Mutations in an antibody Fv against a DUF433 domain-containing protein

The target is a DUF433 domain-containing protein from the Bacteroidota/Chlorobiota group.

Target sequence (residues cited without a prefix): MNYGAINIDYETMGGTPVFTGTRVPIQTLFDYIEGGDDLNEFLDDYPTVLKEVAIQVLEMAKKTLTNEKMLYENFAG

Starting Fv (heavy chain H: and light chain L:, each numbered sequentially): VH: QVQLQESGPGLVKPSQTLSLTCSFSGFSGSTSLMDWGWIRQPSGKGLEWLAYIDYYGNTEYNPSLKSRLTISKDTSKNQVSLKITSVTAADTAVYFCARMTPEMIAYWGQGTLVTVSS VL: DIQMTQSTSSLSASVGDRVTITCRASQRIDDVLAWYQQKPGKAVKLLIYYADKLESGVPSRFSGSGSGTDYTLTISSLQQEDFATYFCQQAYDYPWTFGQGTKLEIK

Folding the sequences together gives this model.
Amino acid sequence: MNYGAINIDYETMGGTPVFTGTRVPIQTLFDYIEGGDDLNEFLDDYPTVLKEVAIQVLEMAKKTLTNEKMLYENFAG
Amino acid sequence: QVQLQESGPGLVKPSQTLSLTCSFSGFSGSTSLMDWGWIRQPSGKGLEWLAYIDYYGNTEYNPSLKSRLTISKDTSKNQVSLKITSVTAADTAVYFCARMTPEMIAYWGQGTLVTVSS
Amino acid sequence: DIQMTQSTSSLSASVGDRVTITCRASQRIDDVLAWYQQKPGKAVKLLIYYADKLESGVPSRFSGSGSGTDYTLTISSLQQEDFATYFCQQAYDYPWTFGQGTKLEIK
């Protein structure tokens, strides 16, 4: 399944979500940021990930987290 | 300056366990978020991938060595290690550690020669 | 296992020549292929990743191409420092495998 900037293929990385056109897990970007490294550091370490694609993933997360309905549907307790 | 430095015994007797350690430095990013692995090259021969460890600790091994391999890491020491049990003369090679990604072998160490001889 | 074949084990060329080294996979590998340079006494160096992407700091005379099962490393104008052995490698499926290498000798 392809979700624009995110690709899920069960024959690739066991179905782990990756940046489209790569084998790099989406989770790795967030692990960098949570660990105190910036976007450019991540892009330098995983150069198959295009900056535009990484920003698109961040925008997808931003839209979800700043939409009250989507927060309720995904995280309400 | 990125550096990977292998350390090992040089000479190992048959049937013993070969233990190798790799120390890495000079990466600008957090090494705790990087993947590592090992490759070997017998004298005058091709390259053979041995093992992969991702930053979560998940491992992959070359099945040709039939579970004789163990890769491990110590993030606090910036080290990754390889053990090969029950070695024979066929395990004589130059051993390389490397920084890896799911798509490539990005940086290689200089290599260390291990000879298996009685 | 995916076998990687470099049909030429040794190649001689002169400074300034255009050199092409080929690599064939035993099955499709979705361009998950890298090229490496090995020189005596030096660490192995990544040149090309994902078939055609040039690694940072590698001279632009190096390029990669190909798709499916057939891949090519090209040096557009050979320099003295390009004397080395070149390996292709697939990272599509485990175990990762290498071609047997092509030794480039400069006349």
């Amino acid at each position: 399944m392809n979700y624009g900037a995110i690709n899920i293929d069960y024959e690739t990385m066991g179905g782990t979500p990756v940046f489209t056109g790569t084998r790099v897990p989406i989770q790795t970007l967030f692990d960098y940021i949570e660990g105190g490294d910036d976007l450019n550091e991540f892009l330098d370490d995983y150069p198959t990930v295009l900056k535009e694609v990484a920003i698109q993933v961040l925008e997808m997360a931003k839209k979800t987290l700043t939409n009250e309905k989507m927060l309720y549907e995904n995280f309400a307790g | 300056q990125v550096q990977l430095q292998e350390s090992g015994p040089g000479l190992v007797k048959p049937s013993q366990t070969l233990s190798l350690t790799c120390s890495f430095s000079g990466f600008s990013g957090s090494t705790s978020l990087m993947d590592w692995g090992w490759i070997r090259q017998p004298s005058g021969k091709g390259l053979e991938w041995l093992a992969y460890i991702d930053y979560y600790g998940n491992t992959e091994y070359n099945p040709s060595l039939k579970s004789r391999l163990t890769i491990s890491k110590d993030t606090s020491k910036n080290q990754v290690s390889l053990k090969i049990t029950s070695v024979t003369a066929a395990d004589t090679a130059v051993y390389f550690c490397a920084r890896m990604t799911p798509e490539m072998i990005a940086y290689w160490g200089q290599g260390t020669l291990v000879t298996v001889s009685s | 296992d995916i076998q990687m074949t470099q049909s030429t084990s040794s190649l001689s060329a002169s400074v300034g020549d255009r050199v092409t080294i080929t690599c064939r996979a035993s099955q499709r590998i979705d361009d998950v292929l890298a090229w490496y340079q090995q020189k005596p006494g030096k660490a192995v160096k990544l040149l090309i990743y994902y078939a055609d992407k040039l690694e940072s700091g590698v001279p632009s005379r190096f390029s990669g191409s190909g798709s499916g099962t057939d891949y090519t490393l090209t040096i557009s104008s050979l320099q003295q420092e390009d004397f080395a052995t070149y390996f292709c490698q697939q990272a599509y499926d485990y175990p990762w495998t290498f071609g047997q290498g092509t030794k480039l000798e400069i006349k």

All structures are computer models, and the effects on binding are predicted from them rather than measured.

(1) With H:Glu103 to Asp and H:Met104 to Ala, the mutant is predicted to bind far worse than its parent, the starting Fv. In the parent's CDR-H3, the glutamate hydrogen-bonds to Thr48 and the Arg23 backbone, while the methionine rests on Pro47. Shorter side chains may not reach these partners, but the mutant cannot be placed reliably, and neither mutation is isolated.

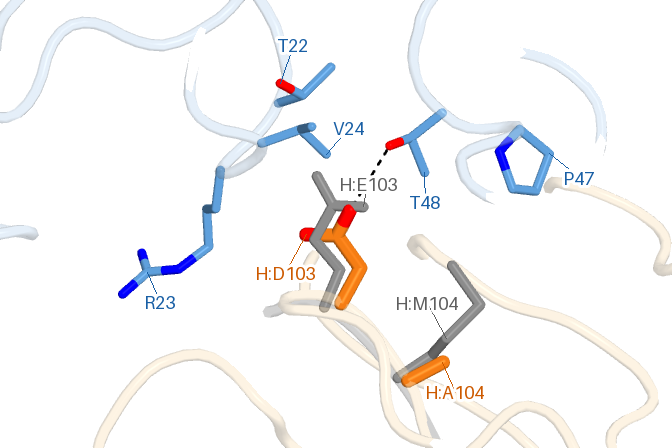
H:Glu103 to Asp and H:Met104 to Ala near Arg23, Pro47 and Thr48, with old side chains gray, new ones orange and target residues blue. Each close-up shows one of several predicted models, with close polar atoms joined by dashes; the text follows the consensus of the predictions, so the two can differ.

(2) L:Tyr50 to Gln, in CDR-L2, leaves predicted binding about the same. Glutamine lies against Thr48 as tyrosine does and adds a hydrogen bond to the Gly21 backbone. The ring therefore seems dispensable, although the parent is retained.

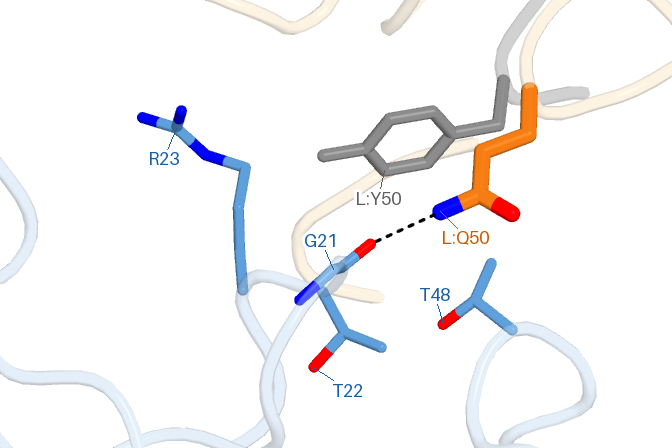
L:Tyr50 to Gln beside Gly21 and Thr48.

(3) The CDR-H3 mutant H:Thr101 to Val is predicted to bind worse. Both residues pack against Tyr46, but contacts shift elsewhere: H:Pro102 trades Met13 for Val24 and Tyr46, and L:Val32 leaves Arg23. Replacing a hydroxyl with a methyl may reseat the loop, though the contacts give no clear cause.

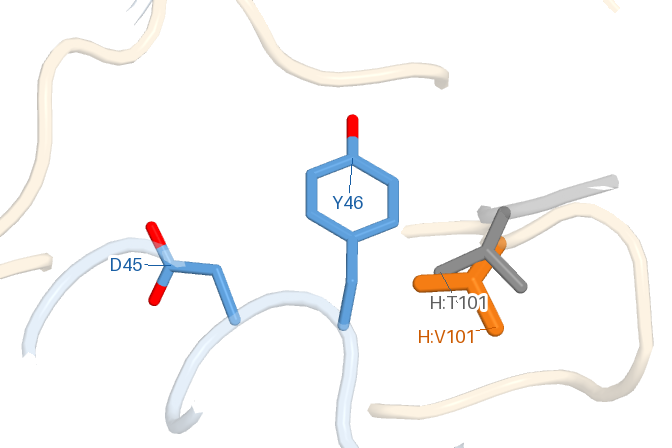
H:Thr101 to Val beside Asp45 and Tyr46.

(4) H:Tyr55 to Trp, in CDR-H2, makes predicted binding much worse. The tyrosine both packs against and hydrogen-bonds to Thr28 and Asp31, whereas the mutant yields no dependable model of the complex. The larger indole, lacking the hydroxyl, probably fits this polar site poorly.

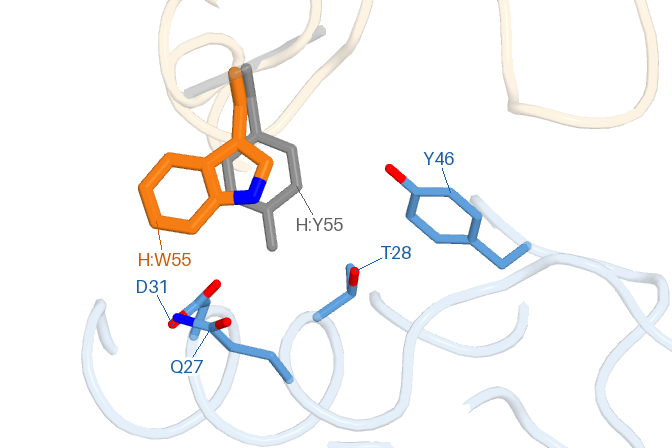
H:Tyr55 to Trp near Thr28 and Asp31.

(5) Combining H:Ser30 to His in CDR-H1 with H:Glu103 to Ser gives a mutant predicted to bind far worse. In the parent, H:Ser30 hydrogen-bonds to Asp37 and H:Glu103 bridges Arg23 and Thr48. The mutant's placement is uncertain, as it is when H:Glu103 becomes Asp. This suggests that the glutamate's reach matters, although both mutants carry a second mutation.

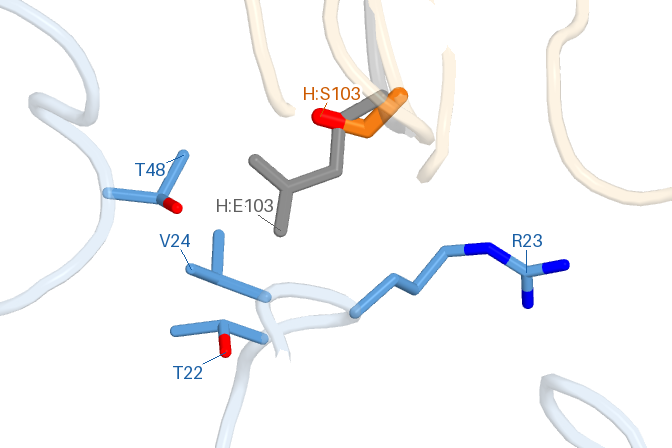
H:Glu103 to Ser near Arg23 and Thr48, with the mutant overlaid on the parent's pose.

(6) With H:Tyr56 to Arg, in CDR-H2, the Fv is predicted to bind better. Arginine preserves the packing and hydrogen bond with Gln27 but gives up the tyrosine's bond to Asp31. No new contact explains the gain; plausibly, a positive charge suits this acidic stretch of helix. This mutant becomes the parent.

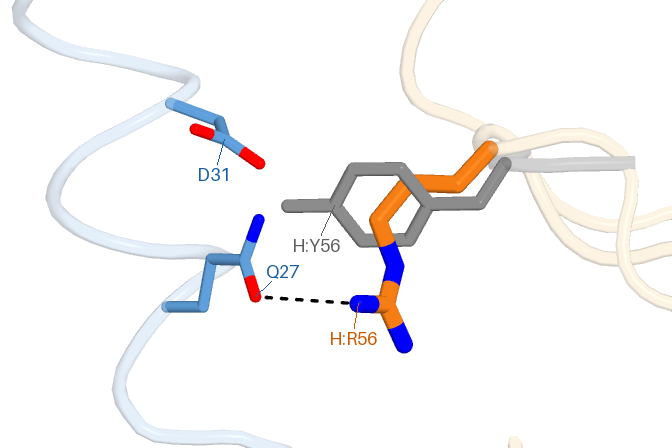
H:Tyr56 to Arg beside Gln27 and Asp31.

(7) Predicted binding is worse when H:Met104 to Val accompanies the framework mutation L:Tyr49 to Phe. The methionine only grazes Pro47 and Thr48 in this parent, and valine makes no lasting contact. Phenylalanine keeps the tyrosine's packing on both residues, while elsewhere H:Leu33 loses its backbone hydrogen bond to Tyr46. Either mutation could be responsible.

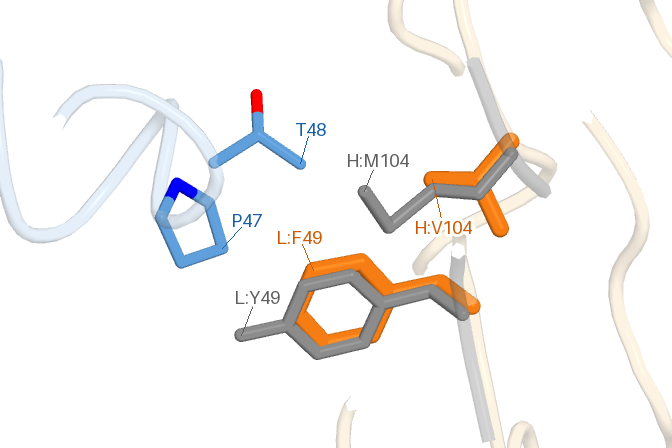
L:Tyr49 to Phe and H:Met104 to Val near Pro47 and Thr48.

(8) The mutant carrying H:Leu33 to Val in CDR-H1 and H:Arg99 to Asn in CDR-H3 is predicted to bind much worse. Valine still meets Asp31 and Tyr32, but its backbone no longer bonds to Tyr46. Arginine lies along Asp45 and hydrogen-bonds to its backbone, whereas the shorter, neutral asparagine finds no stable partner. Both losses may contribute.

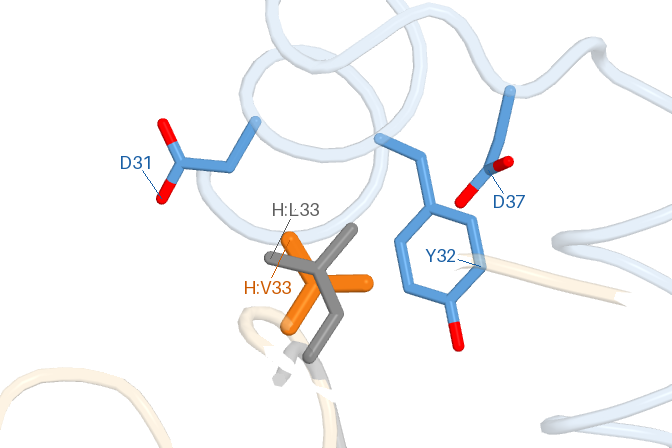
H:Leu33 to Val beside Asp31 and Tyr32.

(9) For H:Gly29 to Arg in CDR-H1 with H:Tyr55 to Lys, the prediction is far worse binding. H:Arg29 forms a salt bridge with Asp45 but loses the glycine's backbone hydrogen bond to Glu41. Lysine touches Thr28 and Asp31 without the tyrosine's hydrogen bonds. Elsewhere, H:Arg56 pairs with Asp31, while bonds to Gln27, Asp37 and Tyr46 disappear. Added charge apparently cannot replace this polar network.

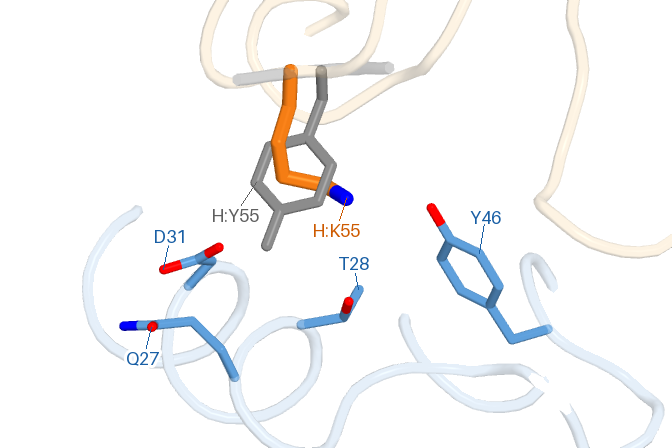
H:Tyr55 to Lys near Thr28 and Asp31.

(10) L:Val32 to Ile, in CDR-L1, makes no appreciable difference to predicted binding. Either side chain packs against Arg23, so there seems to be room for the extra carbon. A new hydrogen bond from the L:Ala91 backbone to Arg23 brings no evident benefit, and the parent stands.

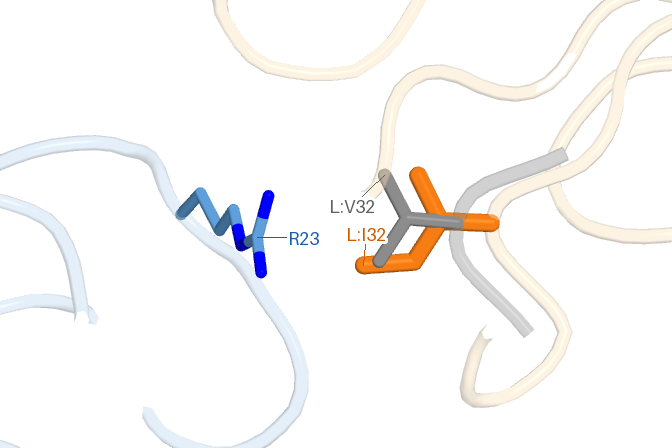
L:Val32 to Ile beside Arg23.

(11) When H:Pro102 to Tyr in CDR-H3 joins L:Tyr49 to Gln, the Fv is predicted to bind far worse. The proline's packing on Arg23 and Tyr46 gives way to contact with Met13 and a hydrogen bond from the new residue's backbone to Arg23. L:Gln49 keeps Thr48 but loses Pro47. Reduced loop rigidity and poorer nonpolar packing are both plausible causes.

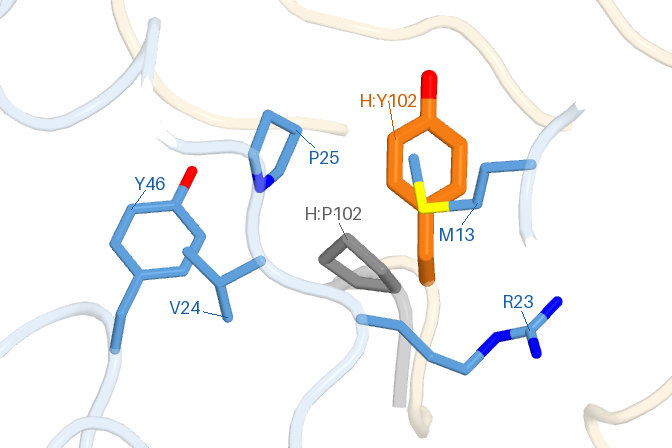
H:Pro102 to Tyr among Met13, Arg23 and Tyr46.

(12) L:Tyr49 to Glu together with L:Tyr92 to Trp, in CDR-L3, gives worse predicted binding. Tryptophan retains the hydrogen bond from its backbone to Arg23 and also reaches Thr12. Glutamate, like glutamine, touches Thr48 but not Pro47, which suggests that covering this proline takes an aromatic ring.

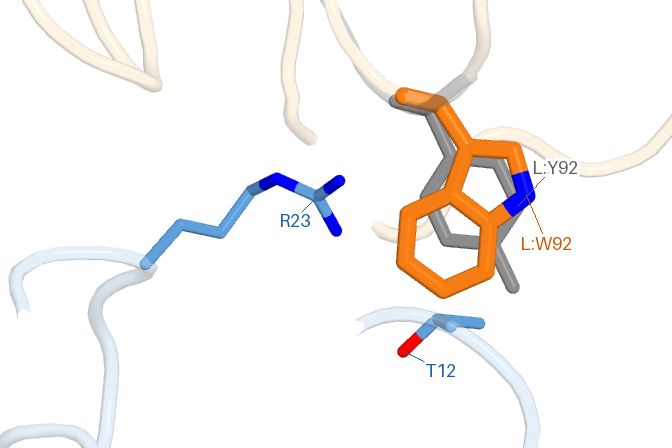
L:Tyr92 to Trp beside Thr12 and Arg23.

(13) Pairing H:Leu33 to Phe with L:Tyr92 to Trp produces a mutant predicted to bind better. Phenylalanine keeps the leucine's contacts with Asp31, Tyr32 and Tyr46 and extends to Gly35, where the lack of a side chain likely leaves room for a ring. Tryptophan adds packing on Thr12 and Arg23. The broader coverage appears to outweigh the lost bond between H:Ser30 and Asp37, though neither mutation can be credited alone. Both pass into the new parent.

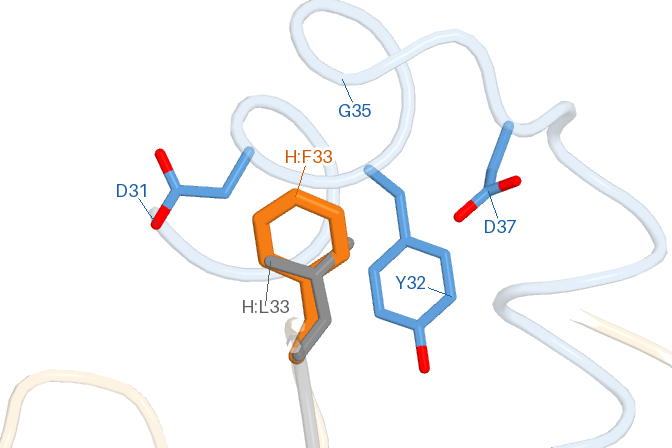
H:Leu33 to Phe near Asp31, Tyr32 and Gly35.

(14) Much worse binding is predicted for H:Phe33 to Met with L:Tyr49 to Ala. Methionine stays on Asp31 and Tyr32 but loses Gly35 and the backbone bond to Tyr46, while alanine falls short of Pro47 and Thr48. Removing both rings probably loosens two separate patches at once.

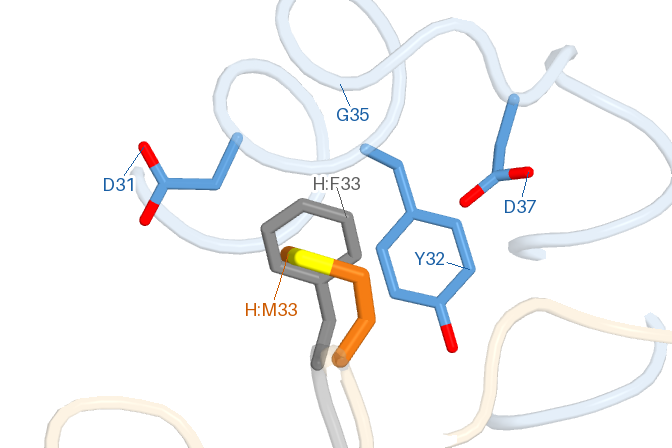
H:Phe33 to Met near Asp31, Tyr32 and Gly35.

(15) The mutant H:Ser30 to Thr is predicted to bind about as well as the parent. Serine now only brushes Asp37, Glu41 and Asp45, and threonine, with its extra methyl, settles against Asp37. This contact seems to add little, and the mutation is not kept.

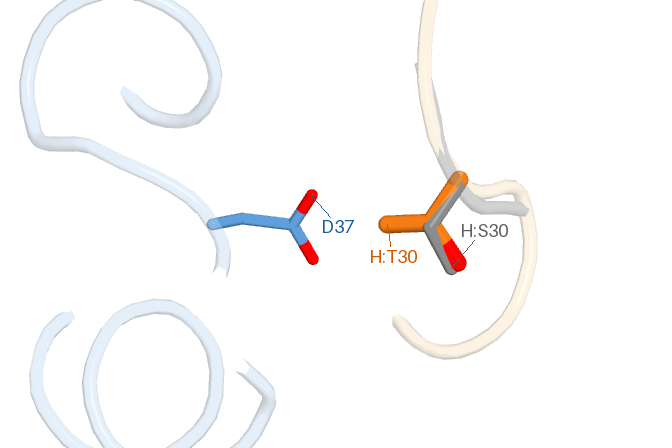
H:Ser30 to Thr beside Asp37.

The best design is mutant 13, which carries H:Leu33 to Phe, H:Tyr56 to Arg and L:Tyr92 to Trp. It is predicted to bind better than the starting Fv, and its interface is modelled with confidence.

Final sequence: VH: QVQLQESGPGLVKPSQTLSLTCSFSGFSGSTSFMDWGWIRQPSGKGLEWLAYIDYRGNTEYNPSLKSRLTISKDTSKNQVSLKITSVTAADTAVYFCARMTPEMIAYWGQGTLVTVSS VL: DIQMTQSTSSLSASVGDRVTITCRASQRIDDVLAWYQQKPGKAVKLLIYYADKLESGVPSRFSGSGSGTDYTLTISSLQQEDFATYFCQQAWDYPWTFGQGTKLEIK

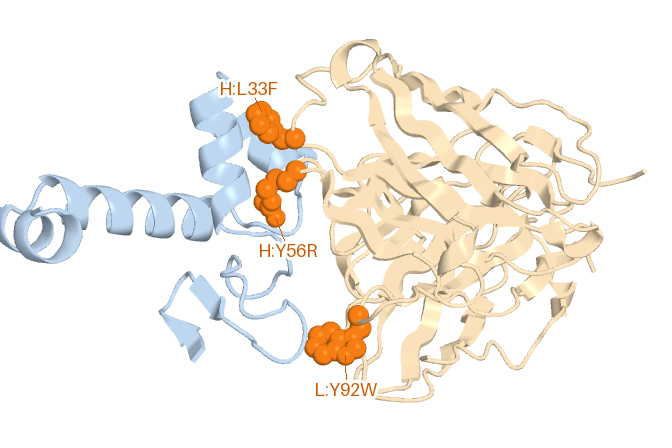
The final complex, with the target pale blue, the Fv pale orange and side chains that differ from the start as orange spheres.

Along the target's helices, the predictions favor a ring at H:33 covering Asp31, Tyr32 and Gly35, a tyrosine at H:55 bonding to Thr28 and Asp31, and an arginine at H:56 beside Gln27. Long, charged side chains appear useful for reaching the target's backbone, H:Arg99 at Asp45 and H:Glu103 at Arg23. Against the loops, they favor H:Thr101 and H:Pro102 on Tyr46, L:Tyr49 over Pro47 and Thr48, and L:Trp92 across Thr12 and Arg23. Of these preferences, only those at H:55, H:56 and H:101 rest on single mutations.

The models tolerate Thr at H:30, Ile at L:32 and Gln at L:50. They argue against shortening H:Arg99 or H:Glu103, removing the ring at L:49, placing Val at H:101, or trading the hydrogen bonds of H:Tyr55 for bulk or charge.